# A minibinder against a nickel uptake domain protein

The target is a nickel uptake substrate-specific transmembrane region domain protein from Gammaproteobacteria; the sequence used here may represent just one of its domains.

Target sequence: MIAALLGVSVMAQAHEVWVATPAQLASNSILKADLAYGDYPYVEKIPEKRLAIFPPMEIINQDGEMQTLVQKGENYQYQSEKPLKDGSYWVTATYKPTFWSQNNEGWKMENLQGTPNAFYCEQTQMFGKAFSVVGKNH

The site centers on a β-strand running from Cys121 to Lys129, whose backbone offers hydrogen bonds to a partner strand. Nearby lie the aromatic residues Trp18, Tyr40, Tyr42 and Phe99 and the acidic residues Glu16, Asp39 and Glu44.

Starting binder, 94 residues: RPPRISFARRPAPSGPGGPADADPADRVAPPPGAAGDPDNRPWEVIIDPRVVDEAIDAVRRLLADRGIVIVRIPSPDNDSAAPREAGRRLWRAL

Backbone model:
Amino acid sequence: MIAALLGVSVMAQAHEVWVATPAQLASNSILKADLAYGDYPYVEKIPEKRLAIFPPMEIINQDGEMQTLVQKGENYQYQSEKPLKDGSYWVTATYKPTFWSQNNEGWKMENLQGTPNAFYCEQTQMFGKAFSVVGKNH
Amino acid sequence: RPPRISFARRPAPSGPGGPADADPADRVAPPPGAAGDPDNRPWEVIIDPRVVDEAIDAVRRLLADRGIVIVRIPSPDNDSAAPREAGRRLWRAL
């Protein structure tokens, strides 16, 4: 019965990644964005030991040009290196492919070597993005 | 048995502070009155590893339209090279 309830996907244990950034920025602004991780909309702290799973956030402009945001401040805080030109940007966050295995004790992320008697395994990849406009471009 | 790509919207969380692979003390509640955008609830995609290449365009379309996407690729064998390589191909394509 308890296992069936977990299978009904009150999977509050499930995680996702998303982007928290303003939808609108003034011209010539530094774009600041948070890499959010948790159970949307509830954010969890990213442990330092897991930070490598999250590549630096990126932005993509109207022409498809990509630039990598730099981490500044807390481990989830990112910003552009320079003020951005007016225009529209997709701001992206990702969670690298990660294996999860389940045994009688539950789920383990480090399971590739350490999940004895696992009866289920999956690979998870996660993607978050948000849209931001710099300047008065509606 | 047909190869499967299935799309599902995750249910709303049952409350603040659900269990996670992180310490629950690390959970930060959203600001008061912010329950998240209902239209921005996560989408979950479950992809049979045999059809990952065929799923790429569908996942790209979902990502163009949705802000939160979790992709799961069931792997009955952690050490199987095929599911790992399928996941790598998907990652590179996205």
């Amino acid at each position: 019965m308890i296992a069936a309830l977990l299978g009904v996907s009150v999977m509050a244990q499930a995680h996702e990644v998303w982007v928290a950034t303003p939808a609108q920025l003034a011209s010539n602004s530094i774009l600041k964005a948070d890499l959010a991780y948790g159970d949307y909309p509830y954010v969890e702290k990213i442990p330092e030991k897991r930070l490598a799973i999250f590549p630096p956030m990126e932005i993509i402009n109207q022409d498809g040009e990509m630039q990598t945001l730099v981490q500044k401040g807390e481990n989830y805080q990112y910003q552009s290196e320079k003020p951005l030109k007016d225009g529209s940007y997709w701001v992206t966050a990702t969670y690298k492919p990660t294996f999860w295995s389940q045994n009688n004790e539950g789920w383990k992320m480090e399971n590739l070597q350490g999940t004895p008697n696992a009866f289920y395994c999956e690979q998870t990849q996660m993607f978050g993005k948000a849209f931001s406009v710099v300047g008065k471009n509606h | 048995r047909p190869p499967r790509i299935s799309f599902a919207r995750r249910p709303a969380p049952s409350g603040p502070g659900g269990p996670a692979d992180a310490d629950p003390a690390d959970r930060v509640a959203p600001p008061p009155g912010a329950a998240g955008d209902p239209d921005n609830r996560p989408w979950e995609v479950i992809i049979d590893p045999r059809v990952v290449d065929e799923a790429i365009d569908a996942v790209r379309r979902l990502l163009a339209d949705r802000g939160i996407v979790i992709v799961r690729i069931p792997s009955p064998d952690n050490d199987s090279a095929a599911p790992r390589e399928a996941g790598r191909r998907l990652w590179r394509a996205l």

The binder lays its third strand alongside the target strand, while two helices and several loops cover the surrounding surface. All structures and outcomes described here come from calculation, and no affinity has been measured. Each round makes one swap in the binder and compares the result with the parent sequence, the best design up to that point.

## Round 1: R84L

With R84L, in the binder's second helix, predicted binding is weaker. Arg84 rests against target Phe99, and leucine does too, so the contacts alone do not explain the difference. Arginine may offer the aromatic ring something leucine cannot, such as a flat, charged group to stack against it.

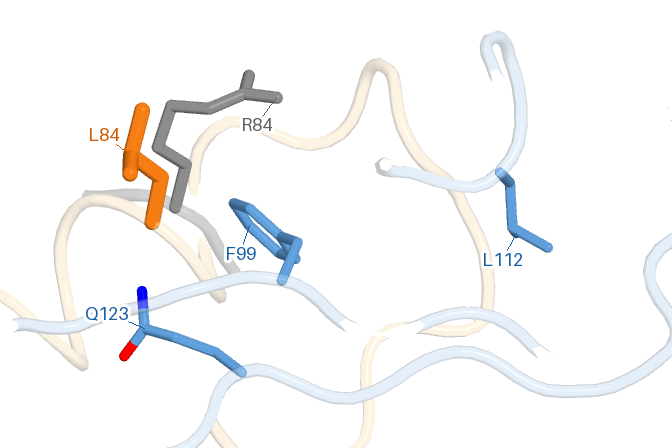
R84L beside target Phe99, Leu112 and Gln123, with the old side chain in gray, the new one in orange and target residues in blue. Each close-up shows one of several predicted models, with close polar atoms joined by dashes; the text follows the consensus of the predictions, so the two can differ.

## Round 2: A8R

The A8R swap in the first strand is favored by the calculation. Neither alanine nor arginine keeps a consistent contact with the target. The benefit may be indirect, through the binder's own fold or its overall charge, but the contacts give no answer. Arg8 becomes part of the parent sequence.

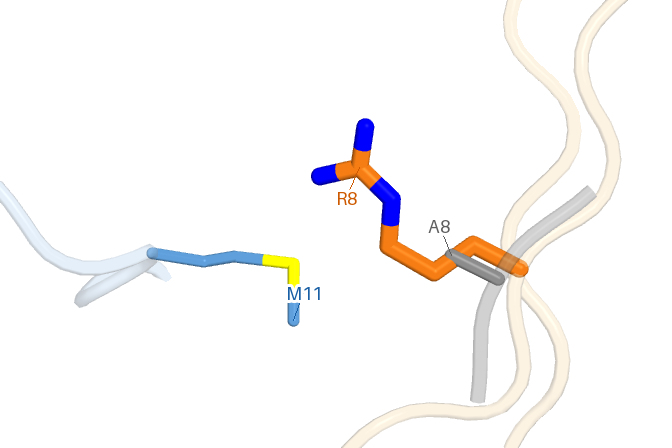
A8R shown with target Met11.

## Round 3: I73A

Predicted affinity decreases sharply with I73A. Ile73 belongs to the third strand, and its backbone hydrogen-bonds to that of target Gln123. With alanine, the calculation cannot place the binder reliably. Alanine has the same backbone groups, so the side chain presumably matters by holding them in position: β-branched isoleucine suits a strand and may also brace it against the rest of the binder.

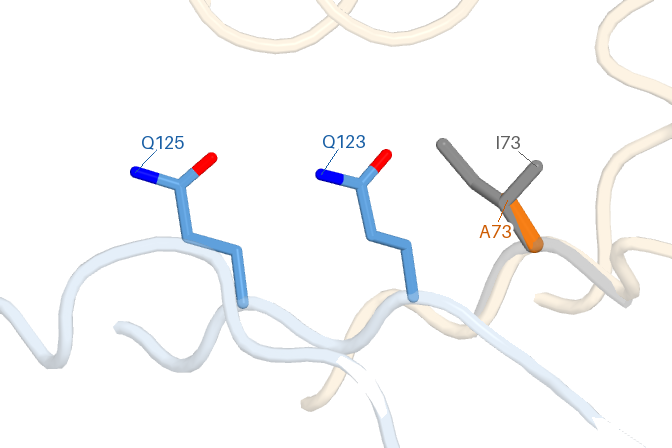
I73A near target Gln123 and Gln125.

## Round 4: A20R

A20R, in the long loop, is disfavored by the calculation. Ala20 only grazes target His15 and Trp100, whereas arginine forms a salt bridge with target Asp39. An exposed ion pair may return too little to pay for shedding water and restraining a flexible side chain.

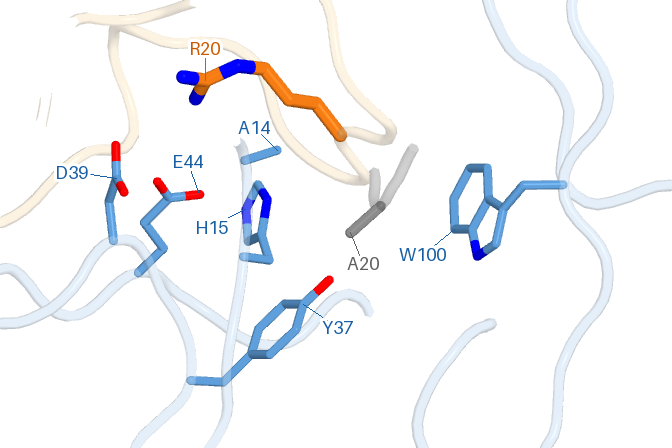
A20R among target residues including His15, Asp39, Glu44 and Trp100.

## Round 5: N78H

Predicted affinity increases with N78H, in the loop after the third strand. Asn78 brushes target Leu112 and Gln113, while histidine settles against Gln113, plausibly because its ring presents a broader surface. Elsewhere, binder Leu63 gains close contact with target Lys129, and the backbones of binder Leu63 and Ala64 give up their hydrogen bonds to that lysine. His78 is carried forward alongside Arg8.

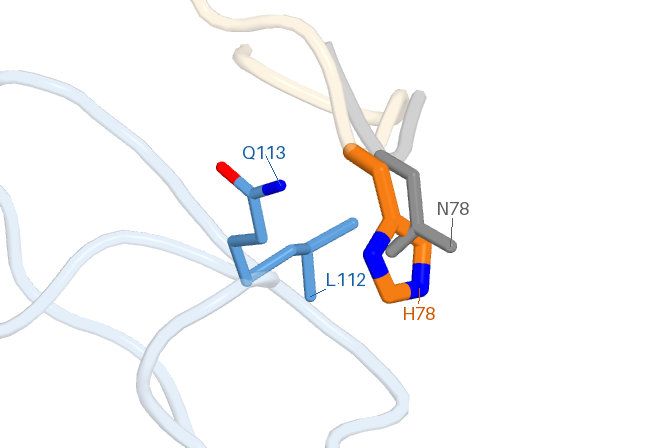
N78H next to target Leu112 and Gln113.

## Round 6: L63K

For L63K, in the first helix, predicted binding is much weaker. Leu63 lies across target Phe127, Gly128 and Lys129. Lysine still touches Phe127, but meets Lys129 through a backbone hydrogen bond instead. The binder also moves, losing the hydrogen bonds from its Asp37 to target Tyr40 and its Ser80 to target Asn111, despite new contacts elsewhere. A positive charge probably fits poorly between an aromatic ring and another lysine.

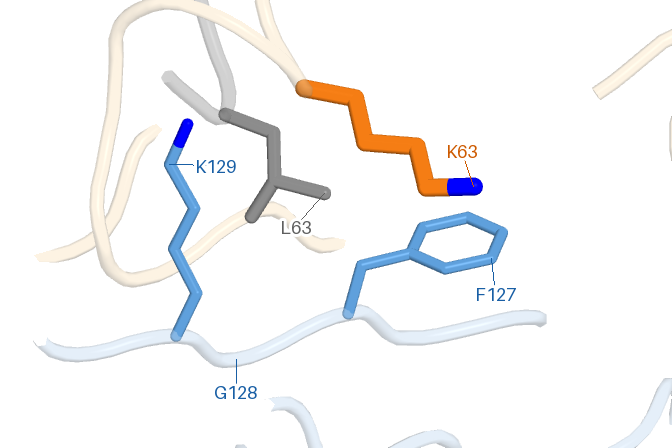
L63K against target Phe127, Gly128 and Lys129.

## Round 7: I70V

Shortening a third-strand side chain with I70V gives a lower predicted affinity. Both residues contact target Glu16 and Met126, although valine, one carbon smaller, may fill the space less completely. Farther away, binder Arg27 loses its salt bridge to target Glu44, so the cost need not be wholly local.

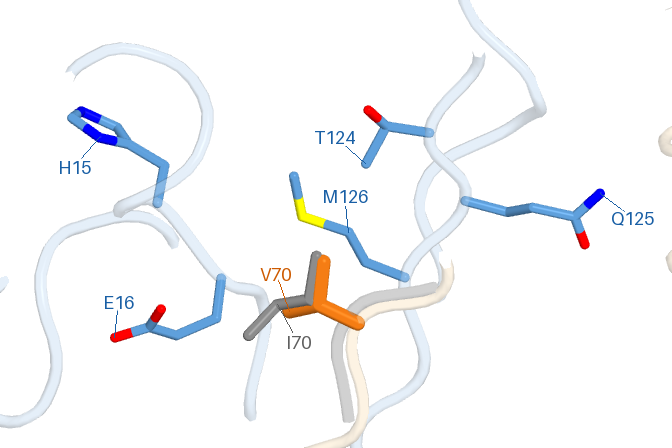
I70V with target Glu16, Met126 and their neighbors.

## Round 8: P74D

The calculation strongly disfavors P74D. Pro74, in the third strand, makes only glancing contact with target Cys121 and Glu122, yet the aspartate variant has no dependable binding arrangement. Proline may fix the backbone shape between binder Ile73 and Ser75, both of which pair with the target. Aspartate would relax that constraint and could also be repelled by Glu122.

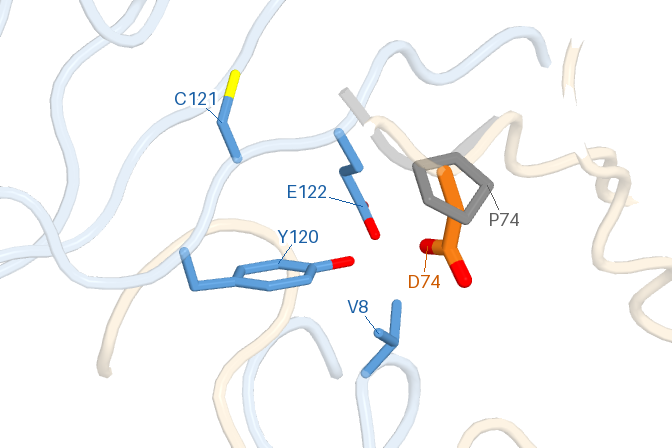
P74D laid onto the earlier design's pose, near target Val8, Tyr120, Cys121 and Glu122.

## Round 9: I68V

With I68V, at the other end of the third strand, predicted affinity is far lower. Ile68 touches target Glu16, Trp18 and Tyr40. Valine keeps Glu16 and Trp18 but falls short of Tyr40. The extra carbon of isoleucine appears to let it span the space between the aromatic rings.

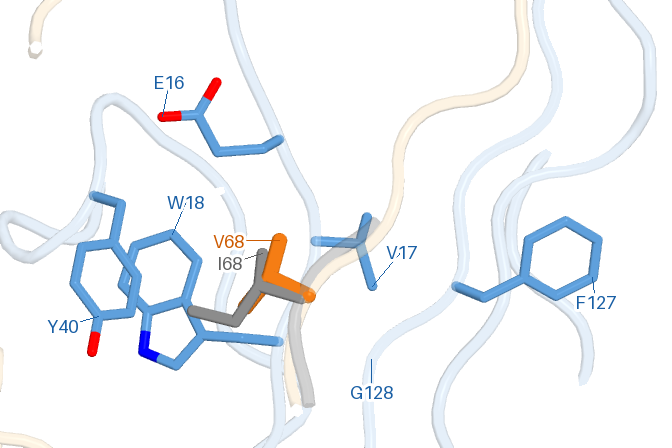
I68V amid target residues including Glu16, Trp18 and Tyr40.

## Round 10: L90T

L90T, in the second helix, makes predicted binding much weaker. Leu90 only skims target Gln125, and threonine has no persistent target contact. The binder repositions, and its Ser75 and Ser80 both leave target Phe99. Such distant effects suggest that leucine supports the binder's own structure, a role for which a smaller, polar residue with lower helix propensity is less suited.

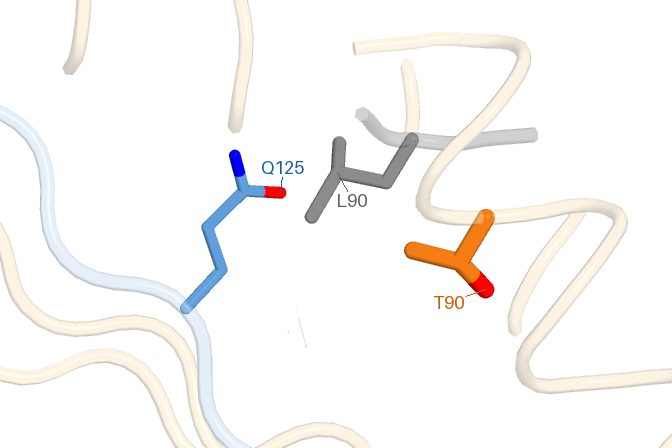
L90T beside target Gln125.

## Round 11: L90F

A larger residue at the same position, L90F, is also strongly disfavored by the calculation. Phenylalanine does not retain leucine's light contact with target Gln125, and the binder again moves. Its Asn40 gains a hydrogen bond to target Tyr40, but its Arg27 parts from target Glu44 and its Ser75 from target Phe99. Together, the two swaps suggest that leucine's size and shape matter, beyond hydrophobicity alone.

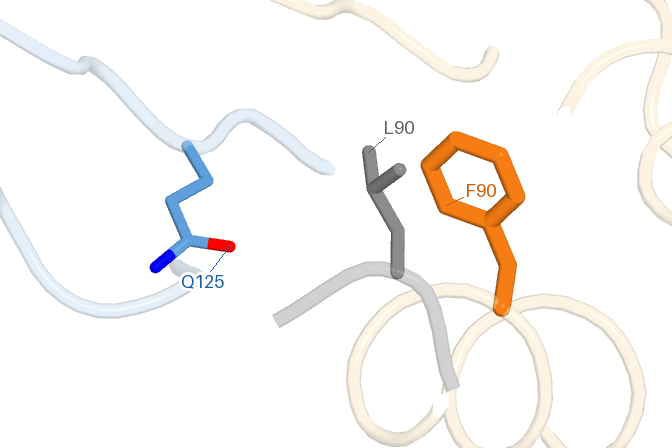
L90F beside target Gln125.

## Round 12: R84K

Predicted affinity decreases with R84K. Lysine preserves both the positive charge and the contact with target Phe99. Since leucine and lysine each fall behind arginine, neither a nonpolar contact nor a charge seems sufficient here. Stacking by the planar guanidinium group would fit both results, though the contacts do not establish it.

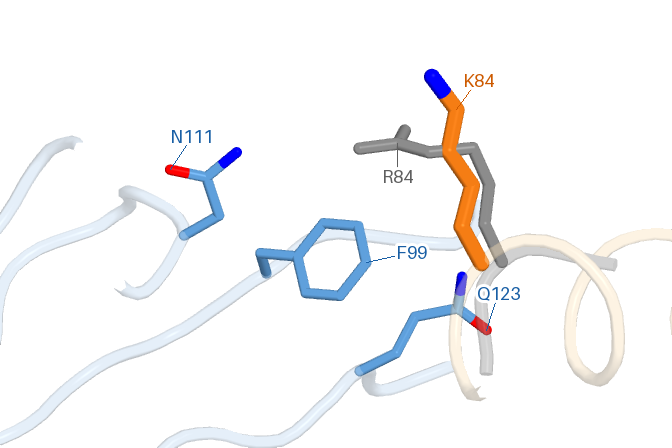
R84K with target Phe99, Asn111 and Gln123.

## Round 13: S80K

The loop swap S80K yields weaker predicted binding. Ser80 sits against target Phe99 and Asn111 and hydrogen-bonds to the latter. Lysine keeps Phe99 but exchanges Asn111 for a salt bridge with target Glu110, while binder Ser75 loses touch with Phe99. A short, close-fitting hydrogen bond seems more useful here than an ion pair at the end of a long side chain.

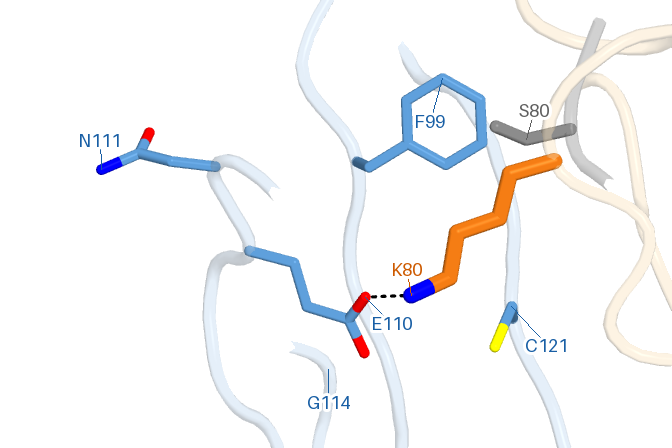
S80K among target residues including Phe99, Glu110 and Asn111.

## Round 14: P13M

Under P13M, predicted affinity decreases steeply. Pro13, in the long loop, nestles against target Asp39 and Tyr42; methionine makes no lasting contact with the target. Proline rings often pair well with aromatic side chains, and they stiffen loops. Flexible methionine probably forfeits both advantages.

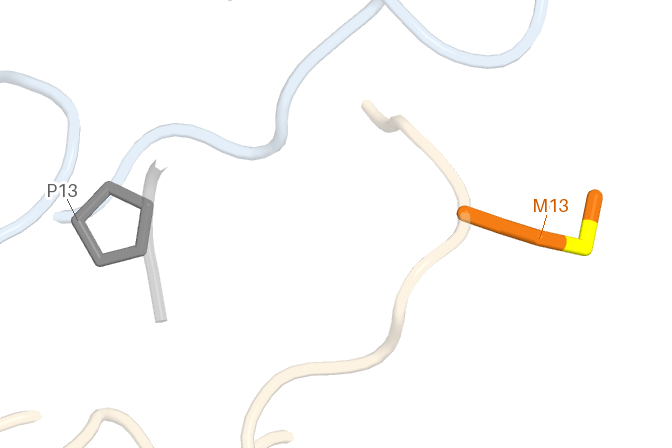
P13M with the old binder laid onto the new pose, where no target residue is close enough to be drawn.

## Round 15: R72N

R72N, in the third strand, is disfavored by the calculation. Arg72 forms a salt bridge with target Glu122 and a hydrogen bond to the backbone of target Ala12. Asparagine still touches Glu122 and hydrogen-bonds to target Thr124, but supplies neither original bond. Binder Glu44 now lies close to target Glu122, suggesting that arginine also buffers these like charges. In addition, binder Val71 loses contact with target Phe127.

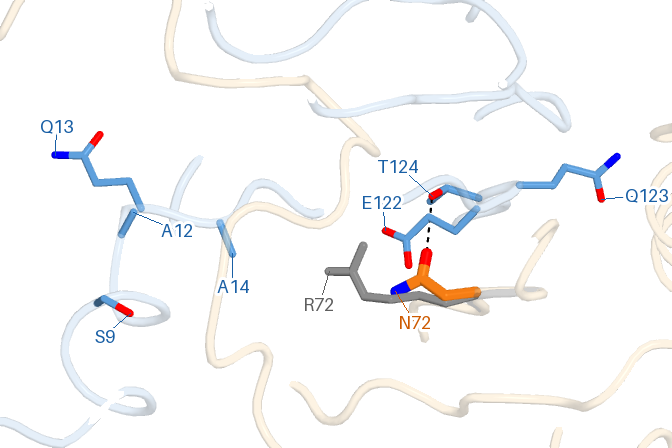
R72N with nearby target residues, including Ala12, Glu122 and Thr124.

## Round 16: R10N

For R10N, predicted affinity is lower. From the long loop, Arg10 leans on target Gln13 and forms a salt bridge with target Glu16. The shorter, neutral asparagine holds neither. Binder Pro13 and Ser14 find new contacts around target Gln13, but these apparently do not replace the charge pairing.

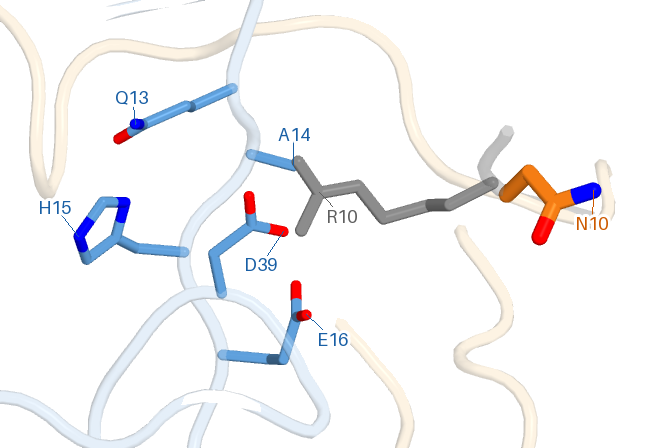
R10N near target Gln13, Glu16 and surrounding residues.

## The final design

The best design is the one from round 5, carrying A8R and N78H. Its predicted binding is much stronger than that of the starting binder, and its interface is modelled with confidence.

Final sequence: RPPRISFRRRPAPSGPGGPADADPADRVAPPPGAAGDPDNRPWEVIIDPRVVDEAIDAVRRLLADRGIVIVRIPSPDHDSAAPREAGRRLWRAL

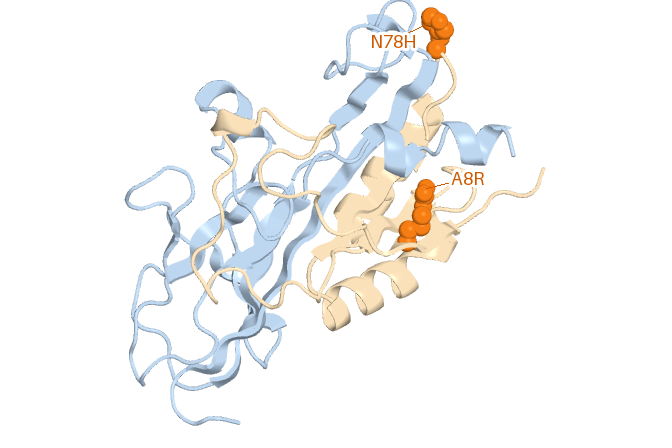
The whole final complex, with the target in pale blue, the binder in pale orange and the side chains that differ from the start as orange spheres.

## What this target wants from a binder

The predictions favor a well-supported strand paired with target residues 121 to 129, through the backbones of binder Gly67, Val69, Val71, Ile73 and Ser75. Isoleucine is preferred to valine at binder position 70 and especially at 68, where it reaches target Tyr40. Ile73, Pro74 and Leu90 are all strongly preferred to the replacements tried, probably because they maintain the binder's shape.

Around that strand, the calculation favors nonpolar residues beside the target's aromatic rings: Leu63 at target Phe127 and Pro13 at target Tyr42. Binder Trp91 also covers a broad patch, including target Tyr95, Pro97 and Phe127, although it is never varied. Arginine suits binder positions 10 and 72, opposite target Glu16 and Glu122, and position 84, against target Phe99. The favored loop has small, polar Ser80 at target Asn111 and His78 at target Gln113. Arg8 helps without an evident contact.

The predictions argue against trimming the strand's hydrophobic side chains, replacing the prolines at 13 and 74, resizing Leu90 or putting lysine at 63. They also caution against pursuing salt bridges for their own sake: those introduced at binder positions 20 and 80 both come with weaker predicted binding.